# Mutating a minibinder against a YceI-like domain protein

The target is a lipid/polyisoprenoid-binding YceI-like domain-containing protein from Acidobacteriota.

Target sequence: MNLAGTWNLEVATPFGKHPATLVFEGTGDALNGHITSRLGDAQLGDLSVSDDGFNASVSLDFQGKPYDAAIAGRVDDDQIDGTIKVKHPIAPTIKYTGTRASQ

Starting binder: SKEIERKIEEIKEKKDGLIEMNRSLPASKAFETVVEAINIIIFFSLLALDALETADEKEKRRIIKLTLDLIDELTAIVLKLYEEAKIEDAANN

Predicted starting complex, target first:
């Protein structure tokens, strides 16, 4: 399983699907990730790669406050699906799917 | 439609009111949870407004109703958290 590269995501919310981009760069223990979207950007921390996916943390800055979230994904060839869970009582778990970007 | 545009403006007005409410809260530790909860409602409002830019008329009506209902429900929760924060703040002072 190879995470490296750019993934075009559709983040499913109650309001519809929102695009985002997930990029993994580097190799082995130096692999890092980040997310970009119209509503904000975030770096992945504590990236853990398994045989078929990954788990990571992310800190989201919004309105001057940091919010901690967990992001997880499963990869099958050029397909990815997973979840984003913000650590807050009223925040729902967010699901996403995506595909590896061409070139 | 003028009715759809009026309701989208209503969402924006409610979002701006929440931003102002956050600015008016005391800067004490007791209110941090309230600020965070209000910010989550603001974020949901922004997601809805983004989706409305490309939605067709049927989808706009669905998103508008969902968003206004959600703001009302979550604001009720925030008001309860606010009352708890006031009690905690008073006890600390």
């Amino acid at each position: 399983m190879n995470l490296a590269g750019t993934w075009n995501l559709e983040v499913a919310t109650p309001f519809g699907k929102h695009p985002a981009t997930l990029v993994f760069e580097g190799t082995g223990d130096a692999l890092n990730g980040h997310i970009t979207s119209r509503l904000g950007d975030a770096q992945l921390g504590d990236l853990s790669v398994s045989d078929d996916g990954f788990n990571a943390s992310v800190s989201l800055d919004f309105q001057g406050k940091p919010y901690d979230a967990a992001i997880a994904g499963r990869v099958d060839d050029d397909q990815i699906d997973g979840t984003i869970k913000v650590k807050h009582p009223i925040a729902p778990t967010i699901k996403y799917t995506g595909t590896r970007a061409s070139q | 439609s003028k009715e759809i545009e009026r309701k989208i403006e209503e969402i924006k007005e409610k979002k701006d009111g929440l931003i102002e409410m956050n600015r008016s809260l005391p800067a004490s530790k007791a209110f941090e949870t309230v600020v965070e909860a209000i910010n989550i409602i603001i974020f949901f409002s922004l997601l809805a407004l983004d989706a409305l830019e490309t939605a067709d008329e049927k989808e706009k009506r669905r998103i508008i109703k969902l968003t206004l209902d959600l703001i009302d429900e979550l604001t009720a929760i925030v008001l309860k958290l606010y009352e708890e924060a006031k009690i905690e703040d008073a006890a600390n002072n």

Every structure and binding outcome here is computed rather than measured.

## Design 1: Leu47Ala

Leu47, on binder helix 2, touches target Phe15, His18 and Leu39. In the prediction, Leu47Ala seems to leave affinity intact, and the starting binder remains the baseline. Alanine keeps the Phe15 contact and a backbone hydrogen bond to His18, while binder Leu70 now reaches Phe15, which may offset the lost packing.

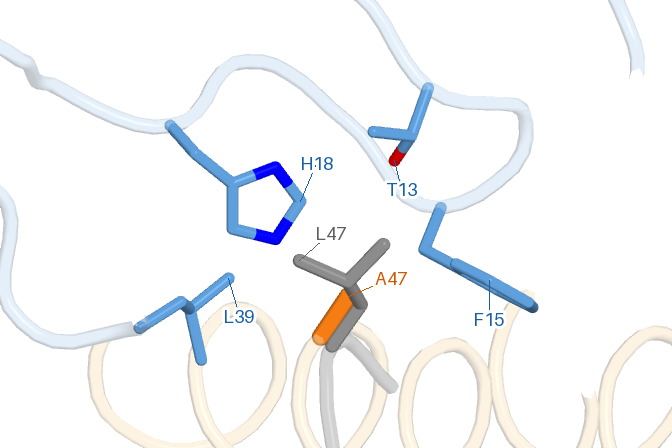
Leu47Ala, with the old side chain gray, the new one orange, and target Phe15, His18 and Leu39 blue. Throughout, dashed lines are the polar contacts of just the one model drawn; the text counts only contacts that most of the models share.

## Design 2: Asn39Lys, Ile40Val, Glu59Phe

On helix 2, binder Asn39 hydrogen-bonds to target Tyr67 and touches Phe62 and Gln63, while binder Ile40 meets target His88 and Ile90. Glu59, on binder helix 3, has no steady partner. The variant shows far poorer predicted binding. No reliable pose emerges, so the blame cannot be assigned, though a long, charged lysine may fit badly between aromatic rings.

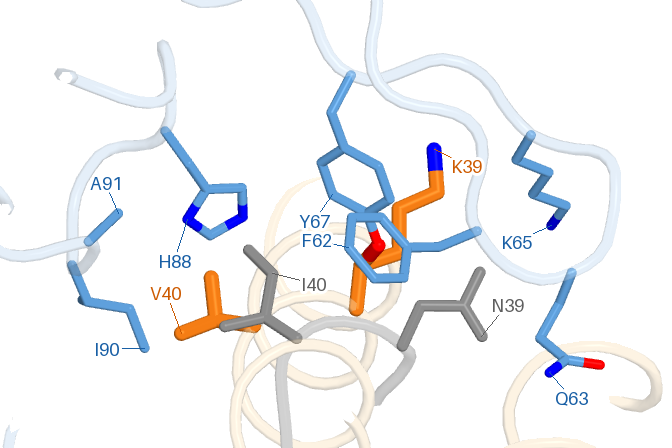
Asn39Lys and Ile40Val beside target Phe62, Tyr67, His88 and Ile90.

## Design 3: Val35Asp, Ala48Trp, Asp50Glu

Along binder helix 2, Val35 touches target Lys65, Ala48 touches target Phe15, and Asp50 lies against target His18 and forms a salt bridge with target Arg38. The trio is predicted to be very unfavorable for binding. The binder cannot be placed confidently. Tryptophan crowding Phe15 is one possible cause.

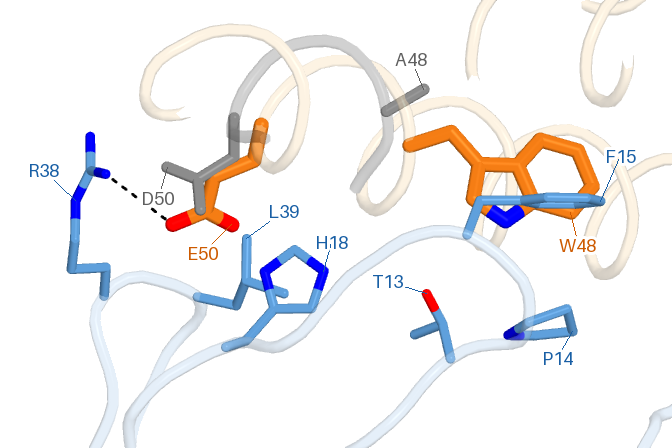
Ala48Trp and Asp50Glu near target Phe15, His18 and Arg38.

## Design 4: Phe43Ile, Phe44Leu, Arg62Val

Binder Phe43 rests on target Leu39 and Phe62, binder Phe44 rests on target Phe15 and Pro92, and binder Arg62 hydrogen-bonds to the target's Pro14 backbone. Together the mutations seem to diminish predicted affinity. The pose is uncertain, and losing either ring or the hydrogen bond could be responsible.

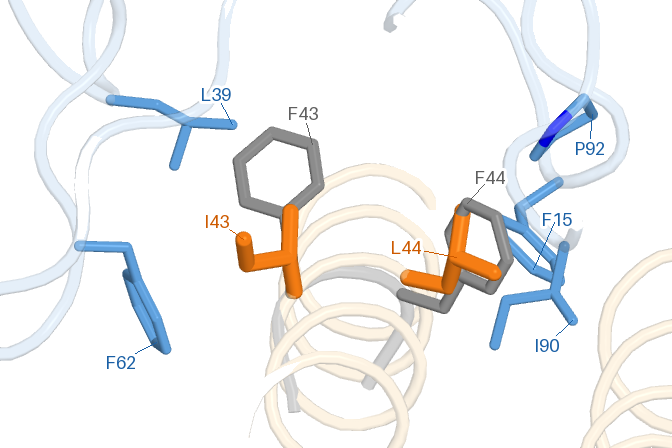
Phe43Ile and Phe44Leu with target Phe15, Leu39, Phe62 and Pro92.

## Design 5: Glu36Ile

Glu36, on binder helix 2, leans against target Tyr67. Glu36Ile is computed to be neutral for binding and is not kept. Isoleucine touches both Tyr67 and target His88, so shedding the charge and adding hydrophobic contact apparently achieves little here.

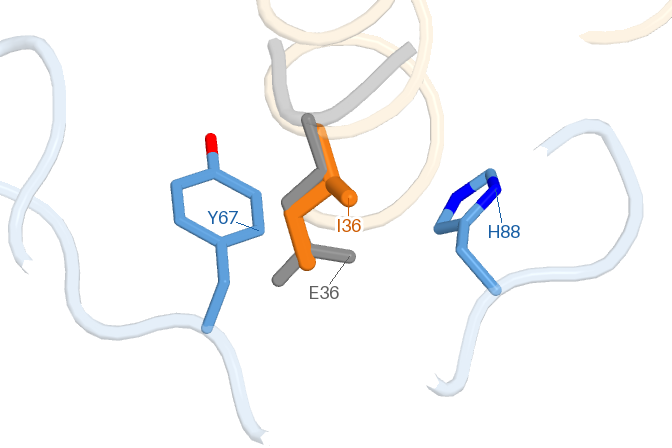
Glu36Ile beside target Tyr67 and His88.

## Design 6: Ala37Tyr

Ala37, on binder helix 2, only grazes target His88 and Ile90. The Ala37Tyr variant shows better predicted binding and becomes the baseline. The ring settles against both loop residues, probably filling space that a methyl group leaves empty. Elsewhere, binder Asp50 gains a hydrogen bond to target His18, and binder Glu36 slips away from target Tyr67.

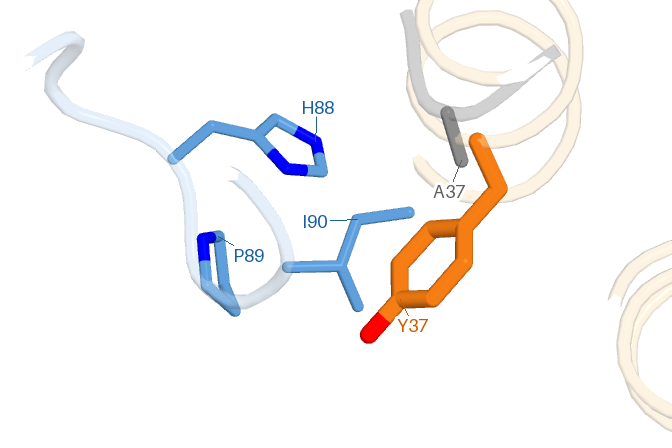
Ala37Tyr with target His88, Pro89 and Ile90.

## Design 7: Arg62Met

In this baseline, Arg62 on binder helix 3 hydrogen-bonds to the backbone of target Pro14 and Phe15. Arg62Met is strongly unfavorable for modelled binding, and no trustworthy pose results. Methionine offers length but no side-chain donor, which suggests that this baseline relies on a polar hold on the loop.

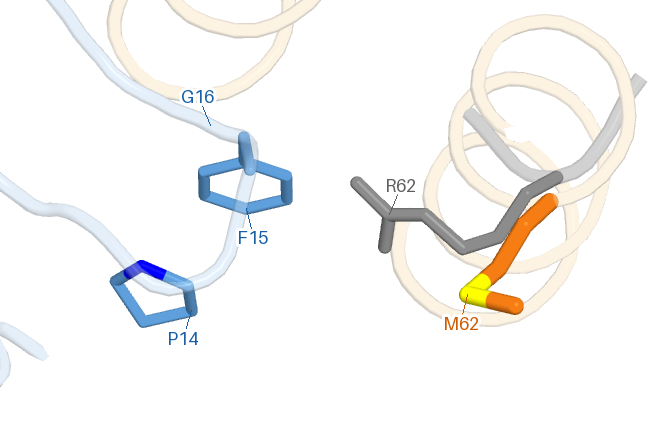
Arg62Met near target Pro14, Phe15 and Gly16.

## Design 8: Phe43Tyr, Phe44Ile, Leu66Val

In the binder, Phe43 contacts target Phe62, Phe44 contacts target Phe15 and Pro92, and Leu66 on helix 3 covers target Pro14 and Phe15. The combination seems to diminish predicted affinity sharply. Tyr43 keeps its partner, but Ile44 loses target Pro92 and Val66 loses target Pro14. The shorter side chains probably lack reach, although neither is tested alone.

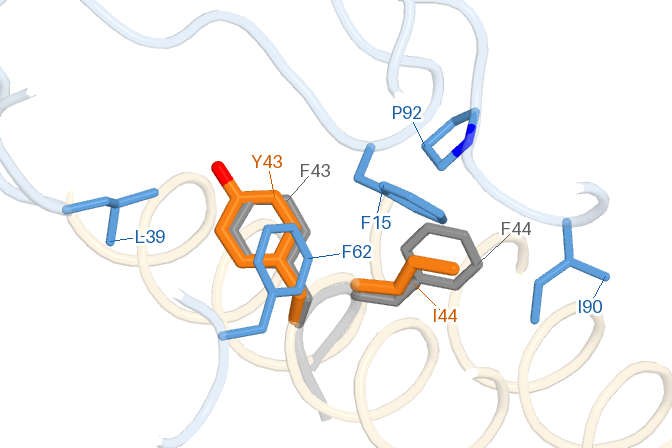
Phe43Tyr and Phe44Ile among target Phe15, Phe62 and Pro92.

## Design 9: Glu36Ser

Binder Glu36 now just brushes target Tyr67 and His88. The Glu36Ser variant shows much better predicted binding and is carried forward. Serine hydrogen-bonds to His88, and binder Tyr37 extends its packing to target Pro89. Since isoleucine was neutral on the earlier baseline, the benefit likely comes from a well-placed polar group more than from removing the charge.

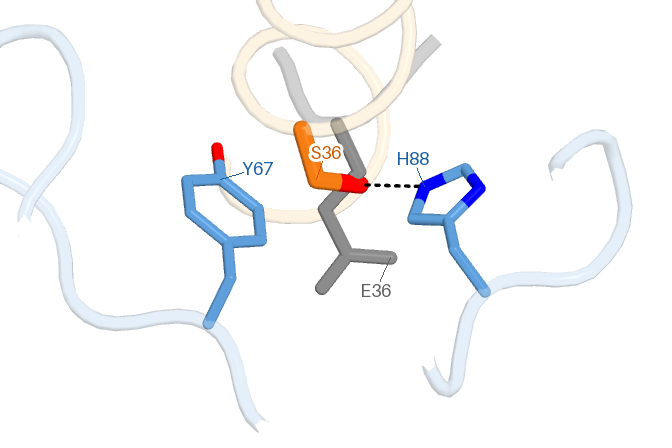
Glu36Ser beside target Tyr67 and His88.

## Design 10: Ser36Leu, Phe44Tyr, Thr67Trp

Binder Ser36 bonds to target His88, binder Phe44 spans target Phe15 and Pro92, and Thr67 on binder helix 3 hardly reaches Phe15. This set is unfavorable for predicted binding. Leu36 trades the hydrogen bond for packing, Tyr44 shifts from target Pro92 to Pro14, and Trp67 lies on target Phe15. Binder Tyr37 also loses target His88 and Pro89, so a looser grip on that loop may explain the drop.

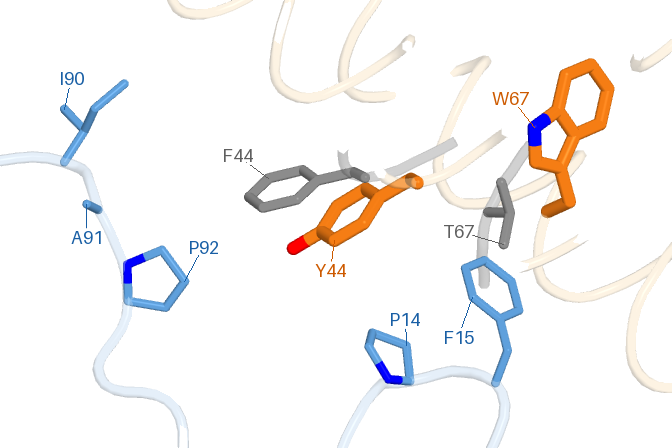
Phe44Tyr and Thr67Trp near target Pro14, Phe15 and Pro92.

## Design 11: Leu70Tyr

Leu70, on binder helix 3, touches target Phe15. Leu70Tyr seems to diminish affinity in the model, so the baseline stands. Tyrosine adds contact with target Pro92 and a hydrogen bond to the target's Ile90 backbone. However, binder Leu47 and Ala51 lose Phe15, and binder Val35 loses target Lys65. Accommodating the ring may cost more than its new contacts return.

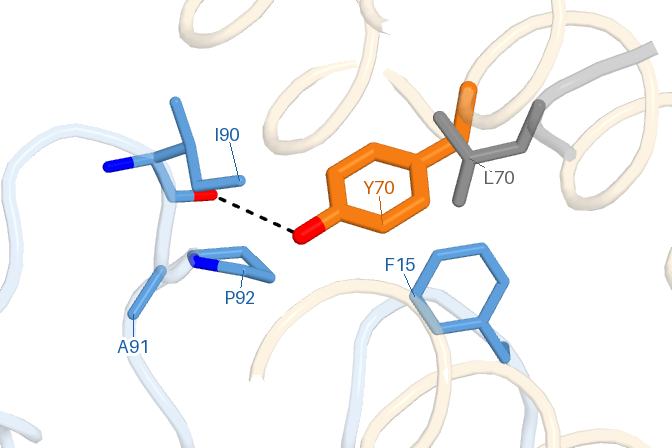
Leu70Tyr with target Phe15, Ile90 and Pro92.

## Design 12: Leu66Asn, Leu70Tyr, Leu74Lys

All three leucines lie on binder helix 3: Leu66 against target Pro14 and Phe15, Leu70 against target Phe15, and Leu74 against target Ile90. The variant shows better predicted binding and becomes the baseline.

Asn66 hydrogen-bonds to the target's Pro14 backbone, Tyr70 again bonds to the target's Ile90 backbone, and Lys74 still lies against Ile90, presumably through its aliphatic stem. Because Leu70Tyr alone fared worse, one or both companions appear to accommodate or outweigh it.

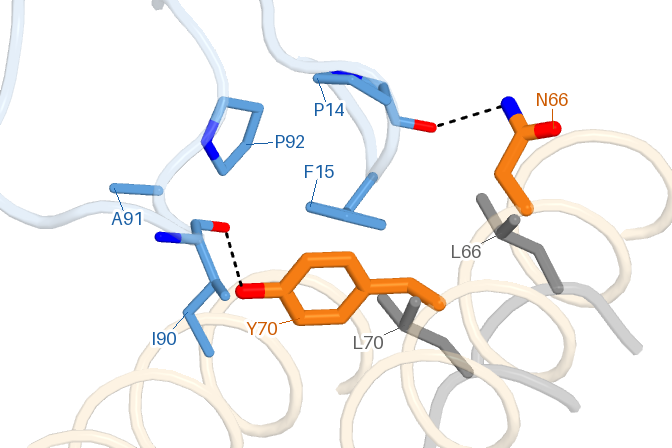
Leu66Asn and Leu70Tyr with target Pro14, Phe15, Ile90 and Pro92.

## Design 13: Ser36Arg

Binder Ser36 still hydrogen-bonds to target His88. Ser36Arg is predicted to be neutral for binding, and serine stays. Arginine instead lies along target Tyr67 and makes backbone hydrogen bonds with target Pro66 and Tyr67. One polar attachment can apparently stand in for another.

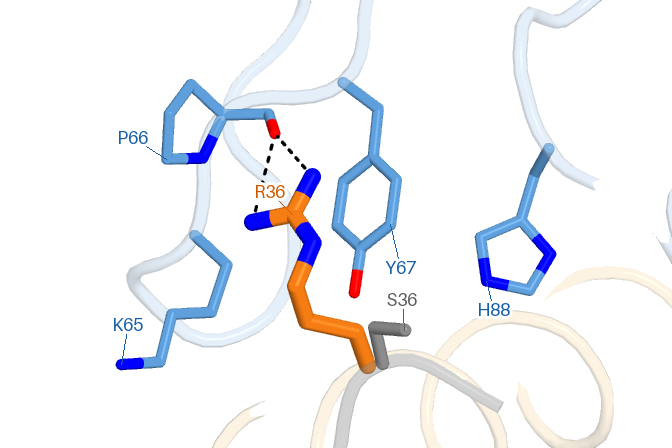
Ser36Arg near target Pro66, Tyr67 and His88.

## Design 14: Phe44Lys

Binder Phe44 now nestles among target Phe15, Ala91, Pro92 and Ile94. Phe44Lys seems to diminish computed affinity severely. Lysine retains only Phe15. A flexible, charged chain is probably a poor substitute for a flat ring in this nonpolar patch, consistent with the earlier combinations that replaced Phe44.

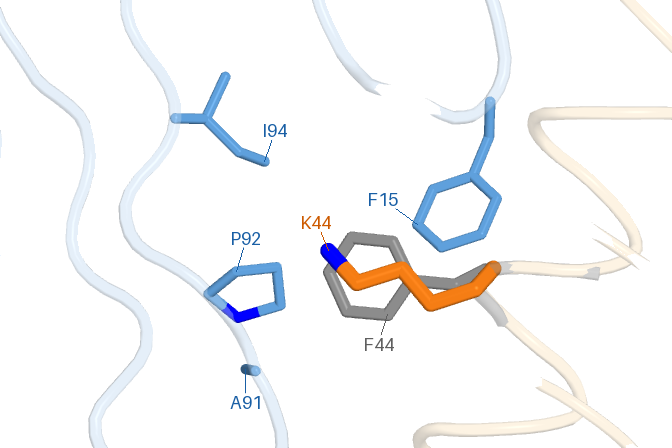
Phe44Lys among target Phe15, Ala91, Pro92 and Ile94.

## Design 15: Asn22Lys, Ile40Val, Lys80Glu

Binder Ile40 touches target Tyr67, His88, Ile90 and Ala91, while binder Asn22 (helix 1) and Lys80 (helix 3) make no lasting contact. The variant shows essentially unchanged predicted binding and is set aside. Val40 keeps the same partners, Lys22 hydrogen-bonds to target Gln63, and Glu80 stays unengaged. This hints that valine was not the main problem in design 2, though the background differs.

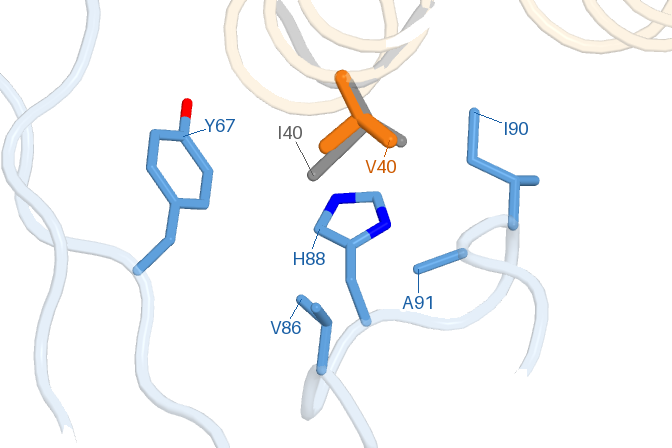
Ile40Val with target Tyr67, His88, Ile90 and Ala91.

## Design 16: Ile40Met

Binder Ile40 sits between target Tyr67 and the loop carrying His88, Ile90 and Ala91. Ile40Met is neutral for modelled binding, and isoleucine stays. Methionine loses Ala91 and binder Ile41 loses Ile90, while binder Ser36 gains a backbone hydrogen bond to His88. The site seems to accept several hydrophobic shapes.

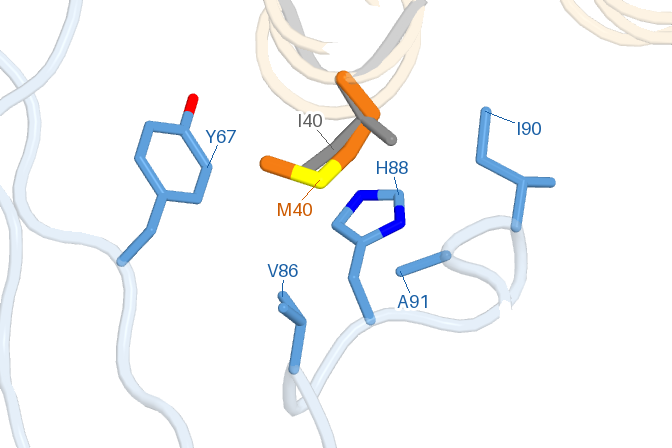
Ile40Met with target Tyr67, His88, Ile90 and Ala91.

## Design 17: Asn66Thr

Binder Asn66 bonds to the target's Pro14 backbone and touches its Phe15. Asn66Thr seems to leave predicted affinity intact and is not adopted. Threonine packs against both residues without the hydrogen bond, and binder Ala48 regains Phe15. Packing may make up for the missing bond.

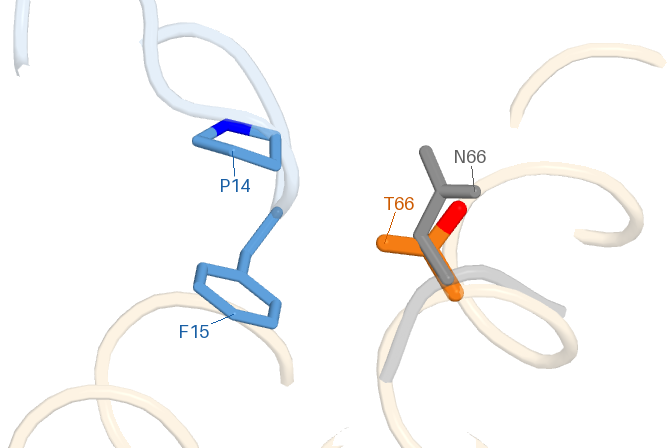
Asn66Thr beside target Pro14 and Phe15.

## Design 18: Asn66Phe

Here a large ring replaces the same binder asparagine at target Pro14 and Phe15. The Asn66Phe variant shows about the same predicted binding, so asparagine remains. Phenylalanine contacts both, and binder Ala48 and Thr67 pick up Phe15. The asparagine's hydrogen bond thus looks replaceable and is unlikely to explain design 12 by itself.

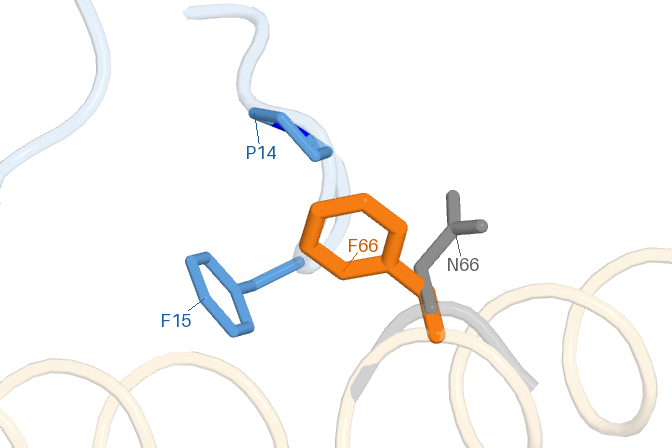
Asn66Phe beside target Pro14 and Phe15.

## The best design and what this target wants

Design 12 is the overall best, carrying Glu36Ser, Ala37Tyr, Leu66Asn, Leu70Tyr and Leu74Lys. It is predicted to bind far better than the start, with a confidently modelled interface.

Final sequence: SKEIERKIEEIKEKKDGLIEMNRSLPASKAFETVVSYINIIIFFSLLALDALETADEKEKRRIIKNTLDYIDEKTAIVLKLYEEAKIEDAANN

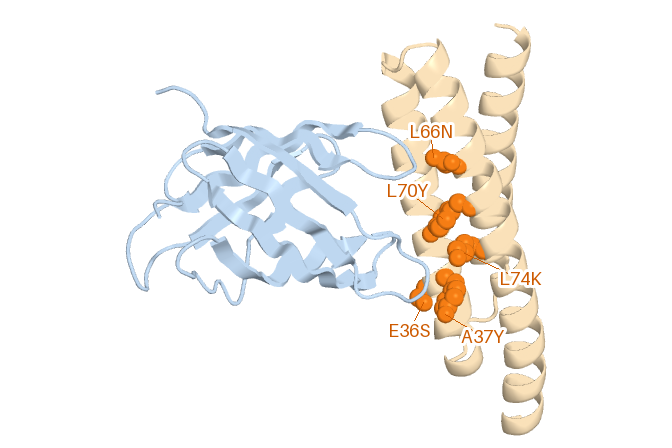
The final complex, with the target pale blue, the binder pale orange, and side chains that differ from the start as orange spheres.

The predictions favor a largely hydrophobic helix 2 with polar groups at its edges. The clearest preferences in the binder are Phe44 against target Phe15 and Pro92, Tyr37 against the target's His88 to Ile90 loop, and a hydrogen-bonding residue at 36, either serine or arginine. Position 40 accepts isoleucine, valine or methionine. Binder Asn39 bonds to target Tyr67, binder Phe43 meets target Leu60 and Phe62, and binder Asp50 pairs with target Arg38. These look worth keeping, although they are changed only in combinations.

On binder helix 3, the predictions favor Tyr70 together with the changes at 66 and 74, after which 66 tolerates asparagine, threonine or phenylalanine. Binder Arg62 is also best retained: it has no steady contact in the final model, but replacing it on an earlier baseline is very costly.

The predictions argue against putting lysine at 44, shrinking the central phenylalanines, or introducing Tyr70 alone. Added contacts are not enough by themselves, so check what each mutation displaces elsewhere.